# Minibinder variants against a bacterial GAF domain-containing protein

Target, a bacterial GAF domain-containing protein: MSSGEIDYGGALEAVERILNRGGDAEDVLREVLDALGARGISFARVQLAGGDGLEVGERRASIAAPVAYEGSEIGSLEVAADDRAFVEPVATLISHHVARLETGGAAANLYPSEAAGQN

Starting binder: SEEIEKAKEDVYAVYLNIQAAIQEFLRKKRAAGSPGEIEGLKAELRRKVNEEIAKLPDTEKYKTYKRLFRLMLNQALNQ

Here is the predicted structure of the unmutated complex.
């Protein structure tokens, strides 16, 4: 971290904390992107297959990793970093939240307090 | 440097093996016919991934990657 480089360890700790706390899919994903930025990843974007996504920072040279859910690519995580062994796992870790955001209601079908219709 | 690039290659090779193991597990789980069969698949995945993680030394250089890989495993087991 001392050379203006990314604090991957701190970023992971923050991402884990955010994912464990949970909440609204868009809020969680935005917090993840913000946490990456706070640790030196100056650009981060979650792009949805069916539409726009979430973006923090100014676009610059980046790595894109696919976000896969249930065997299908549903979006991508793009970050200003050079370590695929960090970025690709993080894309996997956020996949449930990306899936919920993409469909607008996937979380409601899985763990909602809704009265009926769970399948 | 050569050592840094070697370490990155070693980590990424482990990652690819773990990714492949998880993909195979998920494919087999979709075809599984019973909870007992799924538990067997989980035990195999856990063993395989932990074996891959163990290829990396227990040093500060690899600590973050090992944690990442364990989180990937946990997510796959709970999917």
């Amino acid at each position: 971290m001392s050379s203006g480089e990314i604090d991957y360890g701190g970023a992971l700790e923050a991402v884990e904390r955010i994912l464990n706390r949970g909440g609204d899919a868009e809020d969680v994903l935005r917090e993840v992107l913000d946490a990456l930025g706070a640790r030196g990843i100056s650009f981060a974007r979650v792009q949805l297959a069916g539409g726009d996504g979430l973006e923090v920072g100014e676009r610059r040279a980046s790595i894109a990793a696919p976000v896969a859910y249930e065997g299908s690519e549903i979006g991508s995580l793009e970050v200003a970093a050079d370590d695929r062994a960090f970025v690709e796992p993080v894309a996997t870790l956020i996949s449930h939240h990306v899936a919920r955001l993409e469909t607008g209601g996937a979380a409601a079908n899985l763990y909602p307090s809704e009265a009926a219709g769970q399948n | 440097s050569e050592e840094i690039e070697k370490a990155k290659e070693d980590v990424y090779a482990v990652y690819l093996n773990i990714q492949a193991a998880i993909q195979e597990f998920l494919r087999k789980k979709r075809a599984a016919g019973s909870p007992g069969e799924i538990e067997g698949l989980k035990a195999e995945l856990r063993r395989k991934v932990n074996e891959e993680i163990a290829k990396l030394p227990d040093t500060e250089k690899y600590k973050t990657y090992k944690r990442l890989f364990r989180l990937m495993l946990n997510q796959a087991l709970n999917q």

All structures were computer models, and the binding outcomes drawn from them were predicted, not measured.

## Y12Q

Once Y12Q was in the starting sequence, predicted affinity was far lower. On the binder's first helix, Tyr12 had rested against target Arg84, Ala85 and Glu88 and hydrogen-bonded to Glu88. Glutamine kept the hydrogen bond but lost the packing, suggesting that the ring supplied much of this position's value. The start remained the working design.

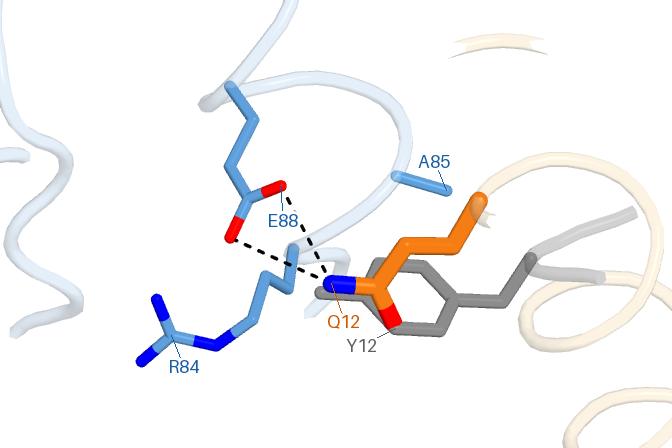
Y12Q, with the old side chain in gray, the new one in orange, and target Arg84, Ala85 and Glu88 in blue. Here and below, any dashes link polar atoms that lie close in one sampled model; some don't hold up in repeat predictions, and the text doesn't count them.

## Y15F + R67I

Carrying Y15F + R67I, the binder was predicted to bind less well than the working design. On helix 1, Phe15 still lay against target Glu88 and Pro89 but had no hydroxyl to bond with Glu88. On helix 3, Ile67 gave up arginine's salt bridge to target Glu16 and its contact with target Leu12. Either loss could have outweighed the polar contacts gained elsewhere, and both edits were dropped.

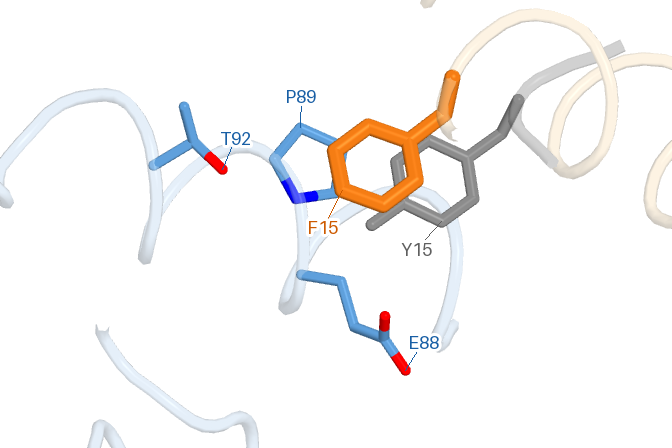
Y15F beside target Glu88, Pro89 and Thr92.

## Y12D

When Y12D was introduced, modelled binding was greatly weakened. Aspartate lost the tyrosine's packing and hydrogen bond and put a negative charge near target Glu88, probably adding repulsion. The edit was discarded.

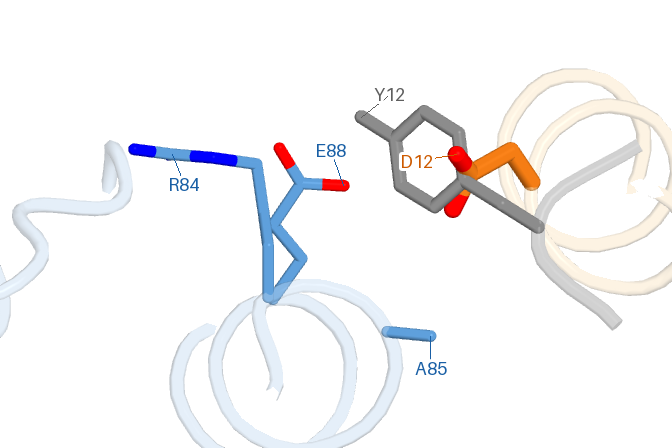
Y12D beside target Arg84, Ala85 and Glu88.

## Y12L + Y65L

With Y12L + Y65L in the sequence, computed affinity was much lower. The binder's Leu12 only grazed target Ala85 and Glu88. On helix 3, Tyr65 had hydrogen-bonded to target Asp83 and lain against Asp83 and Ala85, whereas leucine there met target Leu12 instead. Earlier candidates made the loss of Tyr12 a likely cause, although the edits were not separated. Neither was kept.

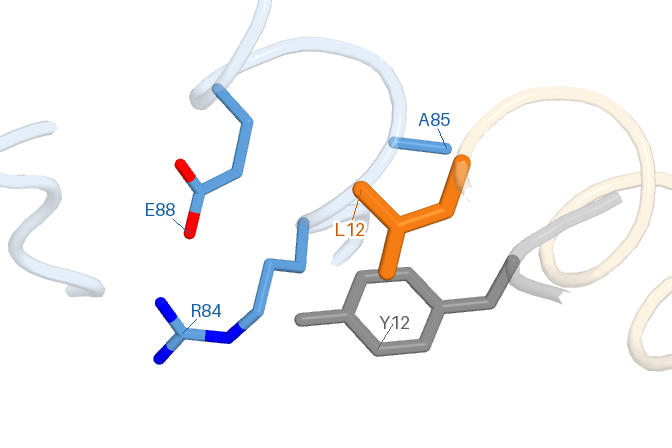
Y12L with target Arg84, Ala85 and Glu88.

## A76V

Carrying A76V, the binder improved on the working design in predicted binding. Ala76, on helix 3, had made no lasting target contact, and valine only brushed target Thr92. Nearby, binder Leu68, Phe69 and Gln79 gained contact with target Leu93, Pro89 and Tyr69, respectively, so the larger side chain may have helped by changing how the helix sat. This candidate became the working design.

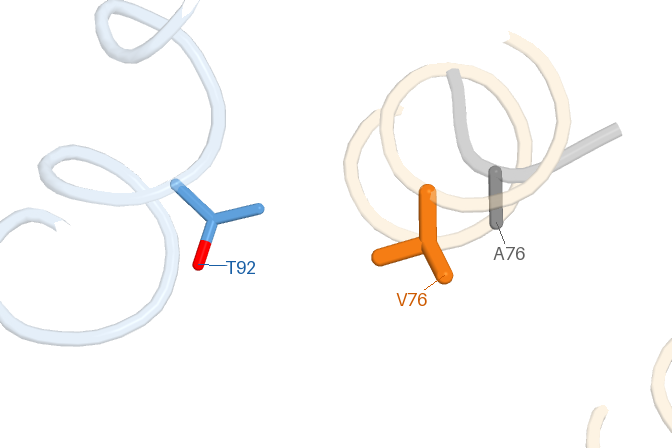
A76V next to target Thr92.

## Q79M

When Q79M was introduced, predicted binding was weakened. The binder's terminal Gln79 had touched target Tyr69 and His96 and hydrogen-bonded to target Ser95 and the Glu70 backbone. Methionine retained only the His96 contact, which suggested that this site suited a polar amide. Gln79 stayed.

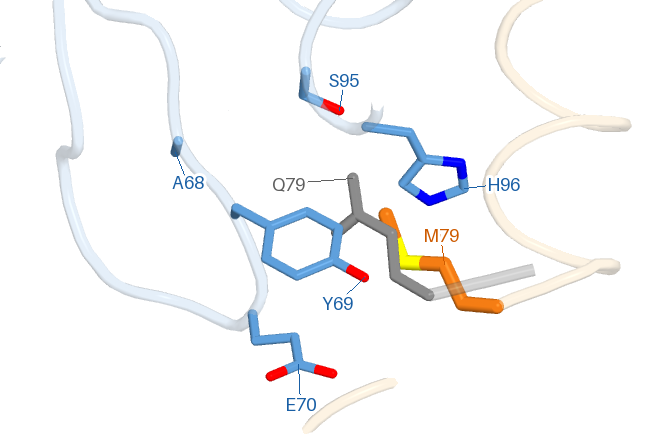
Q79M among target Ala68, Tyr69, Glu70, Ser95 and His96.

## Y65K

Once Y65K was in place, expected affinity was about the same. Lysine replaced the hydrogen bond to target Asp83 with a salt bridge and lay along target Ala85 and Phe86. Its long chain and charged tip apparently stood in for tyrosine, although binder Lys8 lost its salt bridge to target Asp82. The edit was not carried forward.

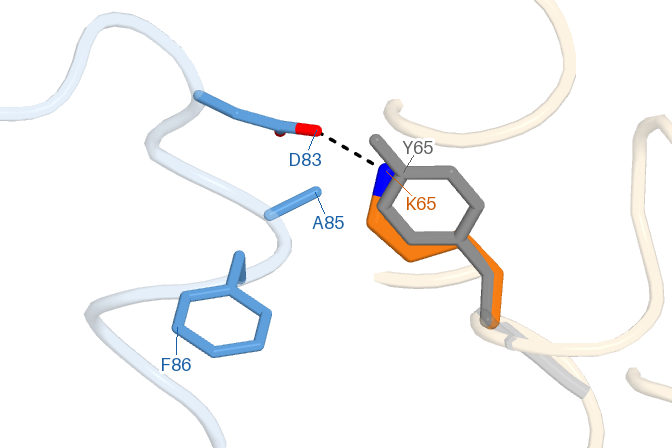
Y65K beside target Asp83, Ala85 and Phe86.

## K8R

Carrying K8R, the binder was essentially unchanged in modelled binding. Lys8, on helix 1, had paired with target Asp82. Arginine formed salt bridges with both Asp82 and Asp83 and bonded to the Asp82 backbone, but the extra contacts brought no evident benefit. Lys8 was retained.

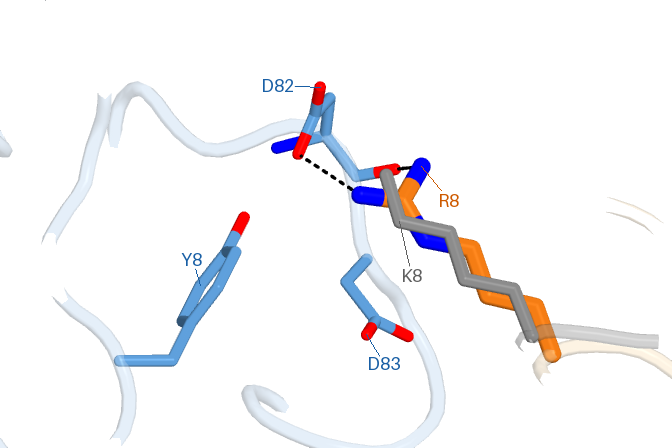
K8R near target Tyr8, Asp82 and Asp83.

## K8E + L71Y

When K8E + L71Y entered the working design, predicted binding was severely weakened. Glu8 exchanged a salt bridge for a like charge beside target Asp82 and Asp83. On helix 3, Tyr71 kept leucine's contacts with target Glu16 and Leu93, reached Leu19, and hydrogen-bonded to Asn20 and the Glu16 backbone. Repulsion was a plausible cause, but the bulky tyrosine could also have contributed, as binder Gln75 and Gln79 both lost contacts. The pair was set aside.

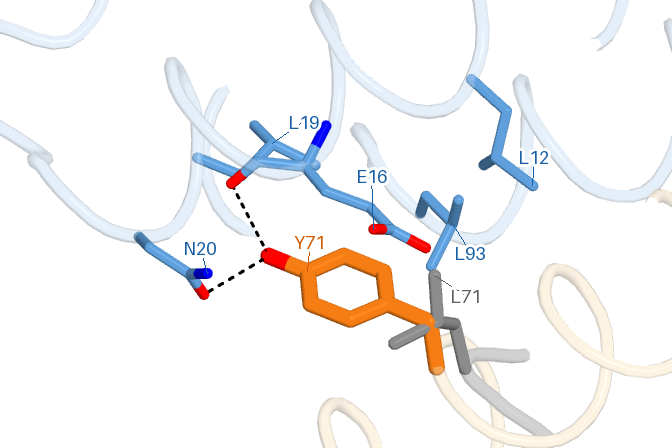
L71Y among target Leu12, Glu16, Leu19, Asn20 and Leu93.

## I18S + L26F

Once I18S + L26F was in the sequence, computed affinity was higher. Neither helix 1 position had been in steady contact with the target, and Ser18 stayed clear of it. Phe26 settled against the target loop at Glu70 and Gly71, where glycine can leave backbone open to a flat ring. That was the likelier source of the gain, though neither edit was tried alone. Both joined the working design.

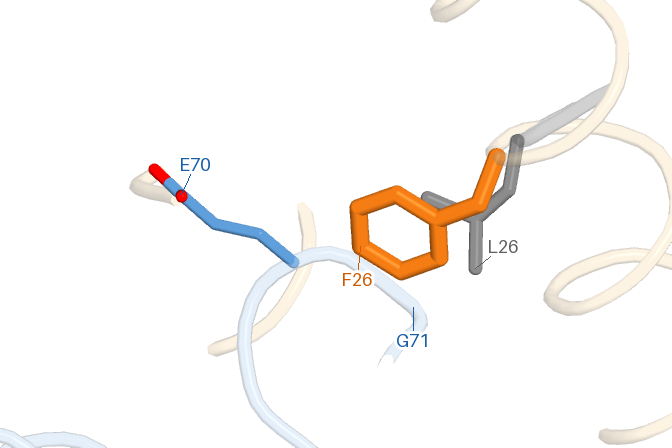
L26F beside target Glu70 and Gly71.

## Y15W

With Y15W, the binder roughly matched the working design in predicted binding. Like tyrosine, tryptophan covered target Glu88 and Pro89 and hydrogen-bonded to Glu88, so either aromatic donor seemed to serve. Tyr15 remained.

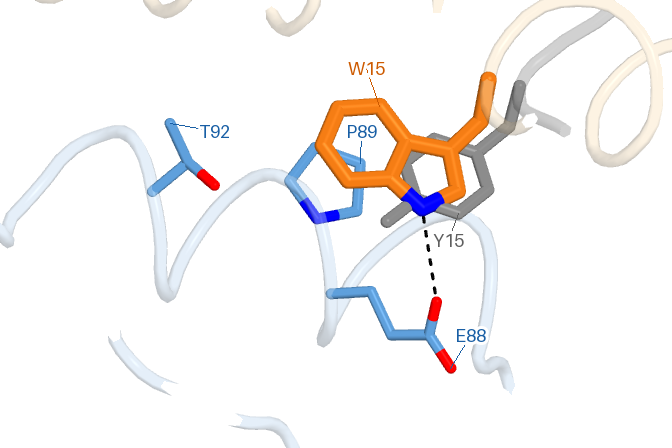
Y15W with target Glu88, Pro89 and Thr92.

## Y15F + Q79W

When Y15F + Q79W was introduced, modelled binding was much weaker. Phe15 lost the hydrogen bond to target Glu88. Trp79 leaned on target Tyr69, Ser95 and His96 but lacked glutamine's bonds to Ser95 and the Glu70 backbone. Packing apparently did not make up for the missing hydrogen bonds, though each edit's share was unknown. Both were dropped.

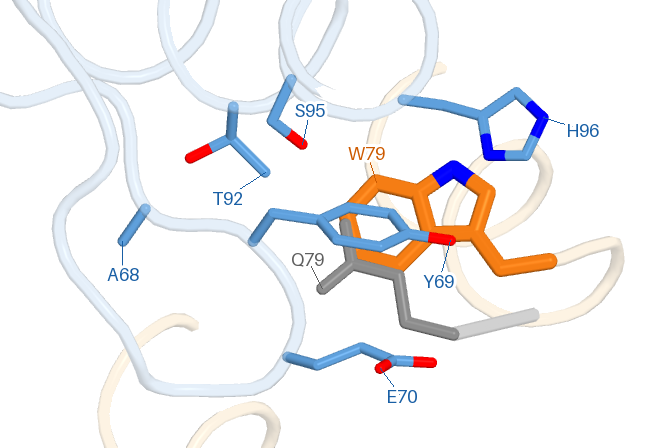
Q79W among target residues including Tyr69, Glu70, Ser95 and His96.

## Y12R + Y65R

With Y12R + Y65R in place, expected affinity was lower. Arg12 formed a salt bridge with target Glu88, but lost tyrosine's contact with Ala85 and brought positive charge close to target Arg84. Arg65 paired with target Asp83 and touched target Tyr8 and Phe86, leaving Ala85. Since lysine had been tolerated at binder position 65, Arg12 was the more probable liability. The working design was unchanged.

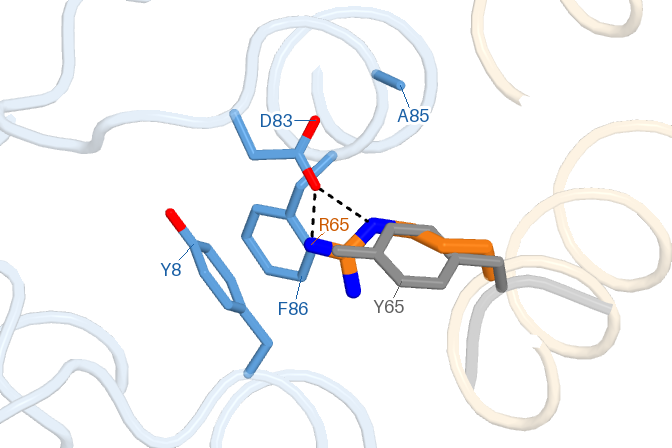
Y65R near target Tyr8, Asp83, Ala85 and Phe86.

## L68Y + Q75A

Carrying L68Y + Q75A, the binder was heavily impaired in predicted binding. Leu68, on helix 3, had nestled among target Leu12, Phe86, Pro89 and Leu93, and tyrosine no longer reached Leu93. Ala75 only skimmed target Thr92 and Leu93, against which glutamine had rested. A large, polar-tipped ring in a hydrophobic patch, a shortened neighbour, or both could have been responsible. Neither edit was kept.

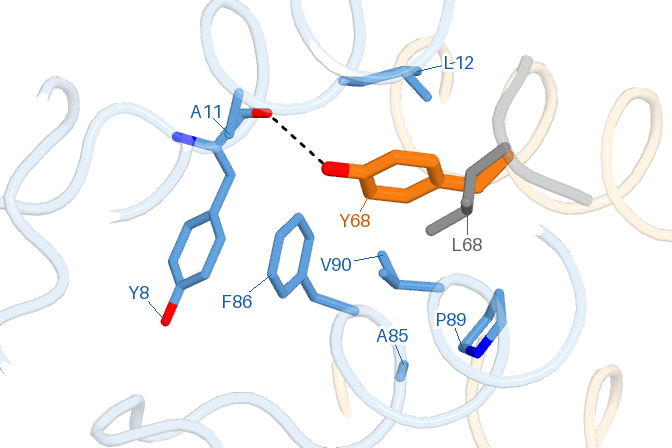
L68Y among target residues including Leu12, Phe86, Pro89 and Val90.

## L71A

When L71A was introduced, computed binding was left essentially unchanged. Alanine kept leucine's contact with target Leu93 while losing target Leu12 and Glu16, which implied that bulk here contributed little. Leu71 stayed in the working design.

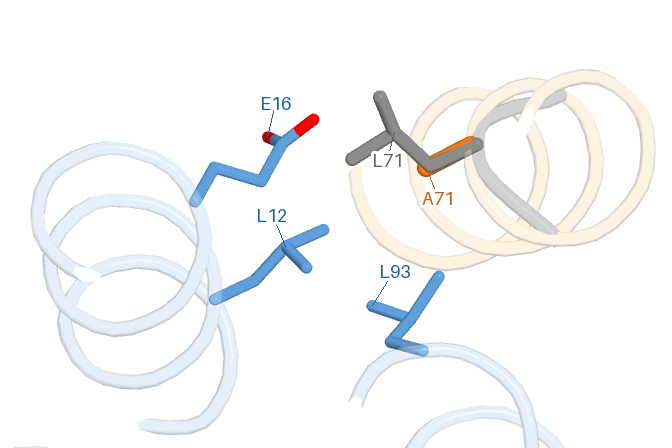
L71A beside target Leu12, Glu16 and Leu93.

## F26S + Y65V

Once F26S + Y65V was in the sequence, predicted affinity was lower. Ser26 kept only a faint touch on target Gly71, where the ring had covered Glu70 and Gly71. Val65 lost tyrosine's hold on target Asp83, Ala85 and Phe86. Both side chains seemed too short for their sites, but their effects could not be separated. The candidate was discarded.

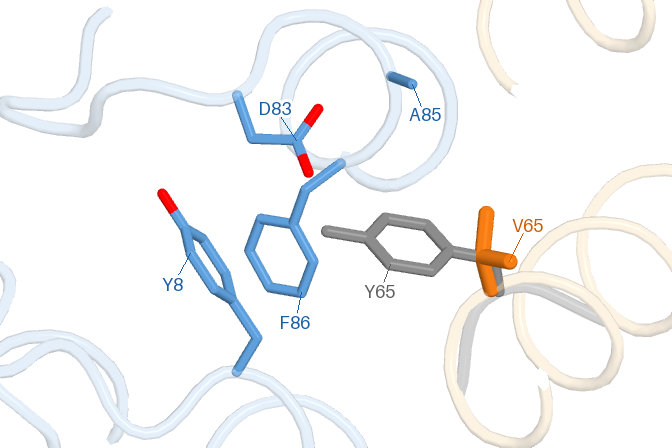
Y65V with target Tyr8, Asp83, Ala85 and Phe86.

## Y65K + L71F

Carrying Y65K + L71F, the binder was about level with the working design in modelled binding. Lys65 again paired with target Asp83 and lay along Ala85 and Phe86. Phe71 traded target Leu12 for Leu19 while keeping Glu16 and Leu93. This fitted the tolerance already seen for lysine at binder position 65 and for a size change at 71. Neither edit was adopted.

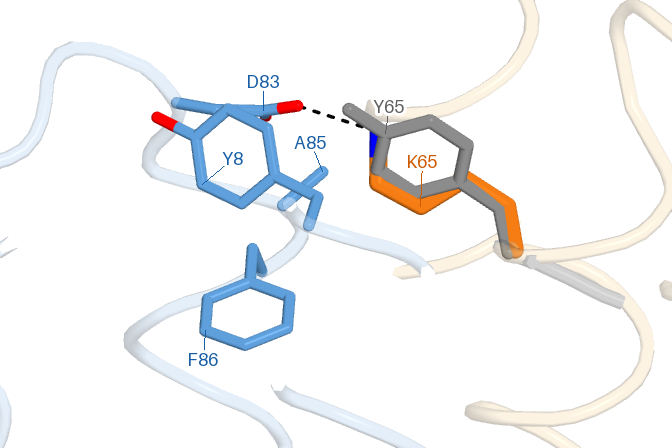
Y65K near target Tyr8, Asp83, Ala85 and Phe86.

## V11A

When V11A was introduced, predicted binding was improved. Valine and alanine at this helix 1 position both only grazed target Ala85, and binder Tyr65 lost touch with target Phe86, so the contacts did not explain the gain. The edit was kept.

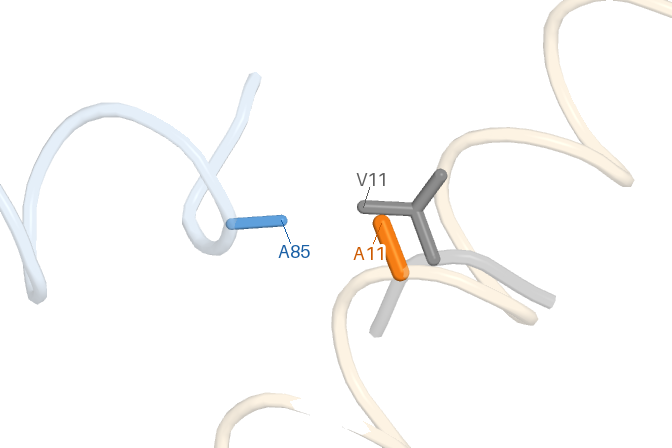
V11A next to target Ala85.

## A76V + I18S + L26F + V11A

The best design overall carried these edits. It was predicted to bind far better than the start, with a confidently modelled interface.

Final binder: SEEIEKAKEDAYAVYLNSQAAIQEFFRKKRAAGSPGEIEGLKAELRRKVNEEIAKLPDTEKYKTYKRLFRLMLNQVLNQ

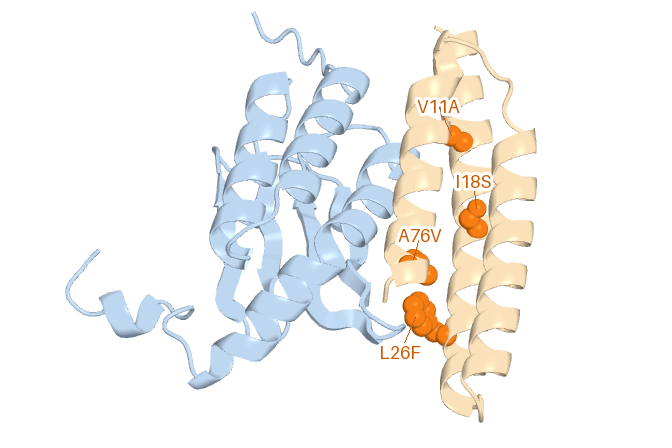
The final complex, with the target in pale blue, the binder in pale orange and the side chains that differ from the start as orange spheres.

## What the predictions favored

The predictions favored binder helices 1 and 3 lying against the target stretch from Asp82 to Leu93. On helix 1, the clearest preference was for Tyr12, covering target Arg84, Ala85 and Glu88. Binder position 15 suited an aromatic hydrogen-bond donor, position 8 a positive charge facing target Asp82, and position 26 probably a ring against target Glu70 and Gly71. Alanine beat valine at binder position 11, for unclear reasons.

On helix 3, position 65 accepted tyrosine or lysine, both able to bond with target Asp83. Leucine at 68 appeared to suit the target's hydrophobic patch, valine was preferred to alanine at 76, and 71 tolerated small and large nonpolar side chains. At the binder's end, the predictions favored Gln79 and its hydrogen bonds.

The edits to avoid were those that removed the Tyr12 ring or made position 79 hydrophobic. Paired edits also argued, less conclusively, against an acid at binder position 8, phenylalanine at 15, short nonpolar residues at 65, tyrosine at 68, and the loss of Arg67 or Gln75.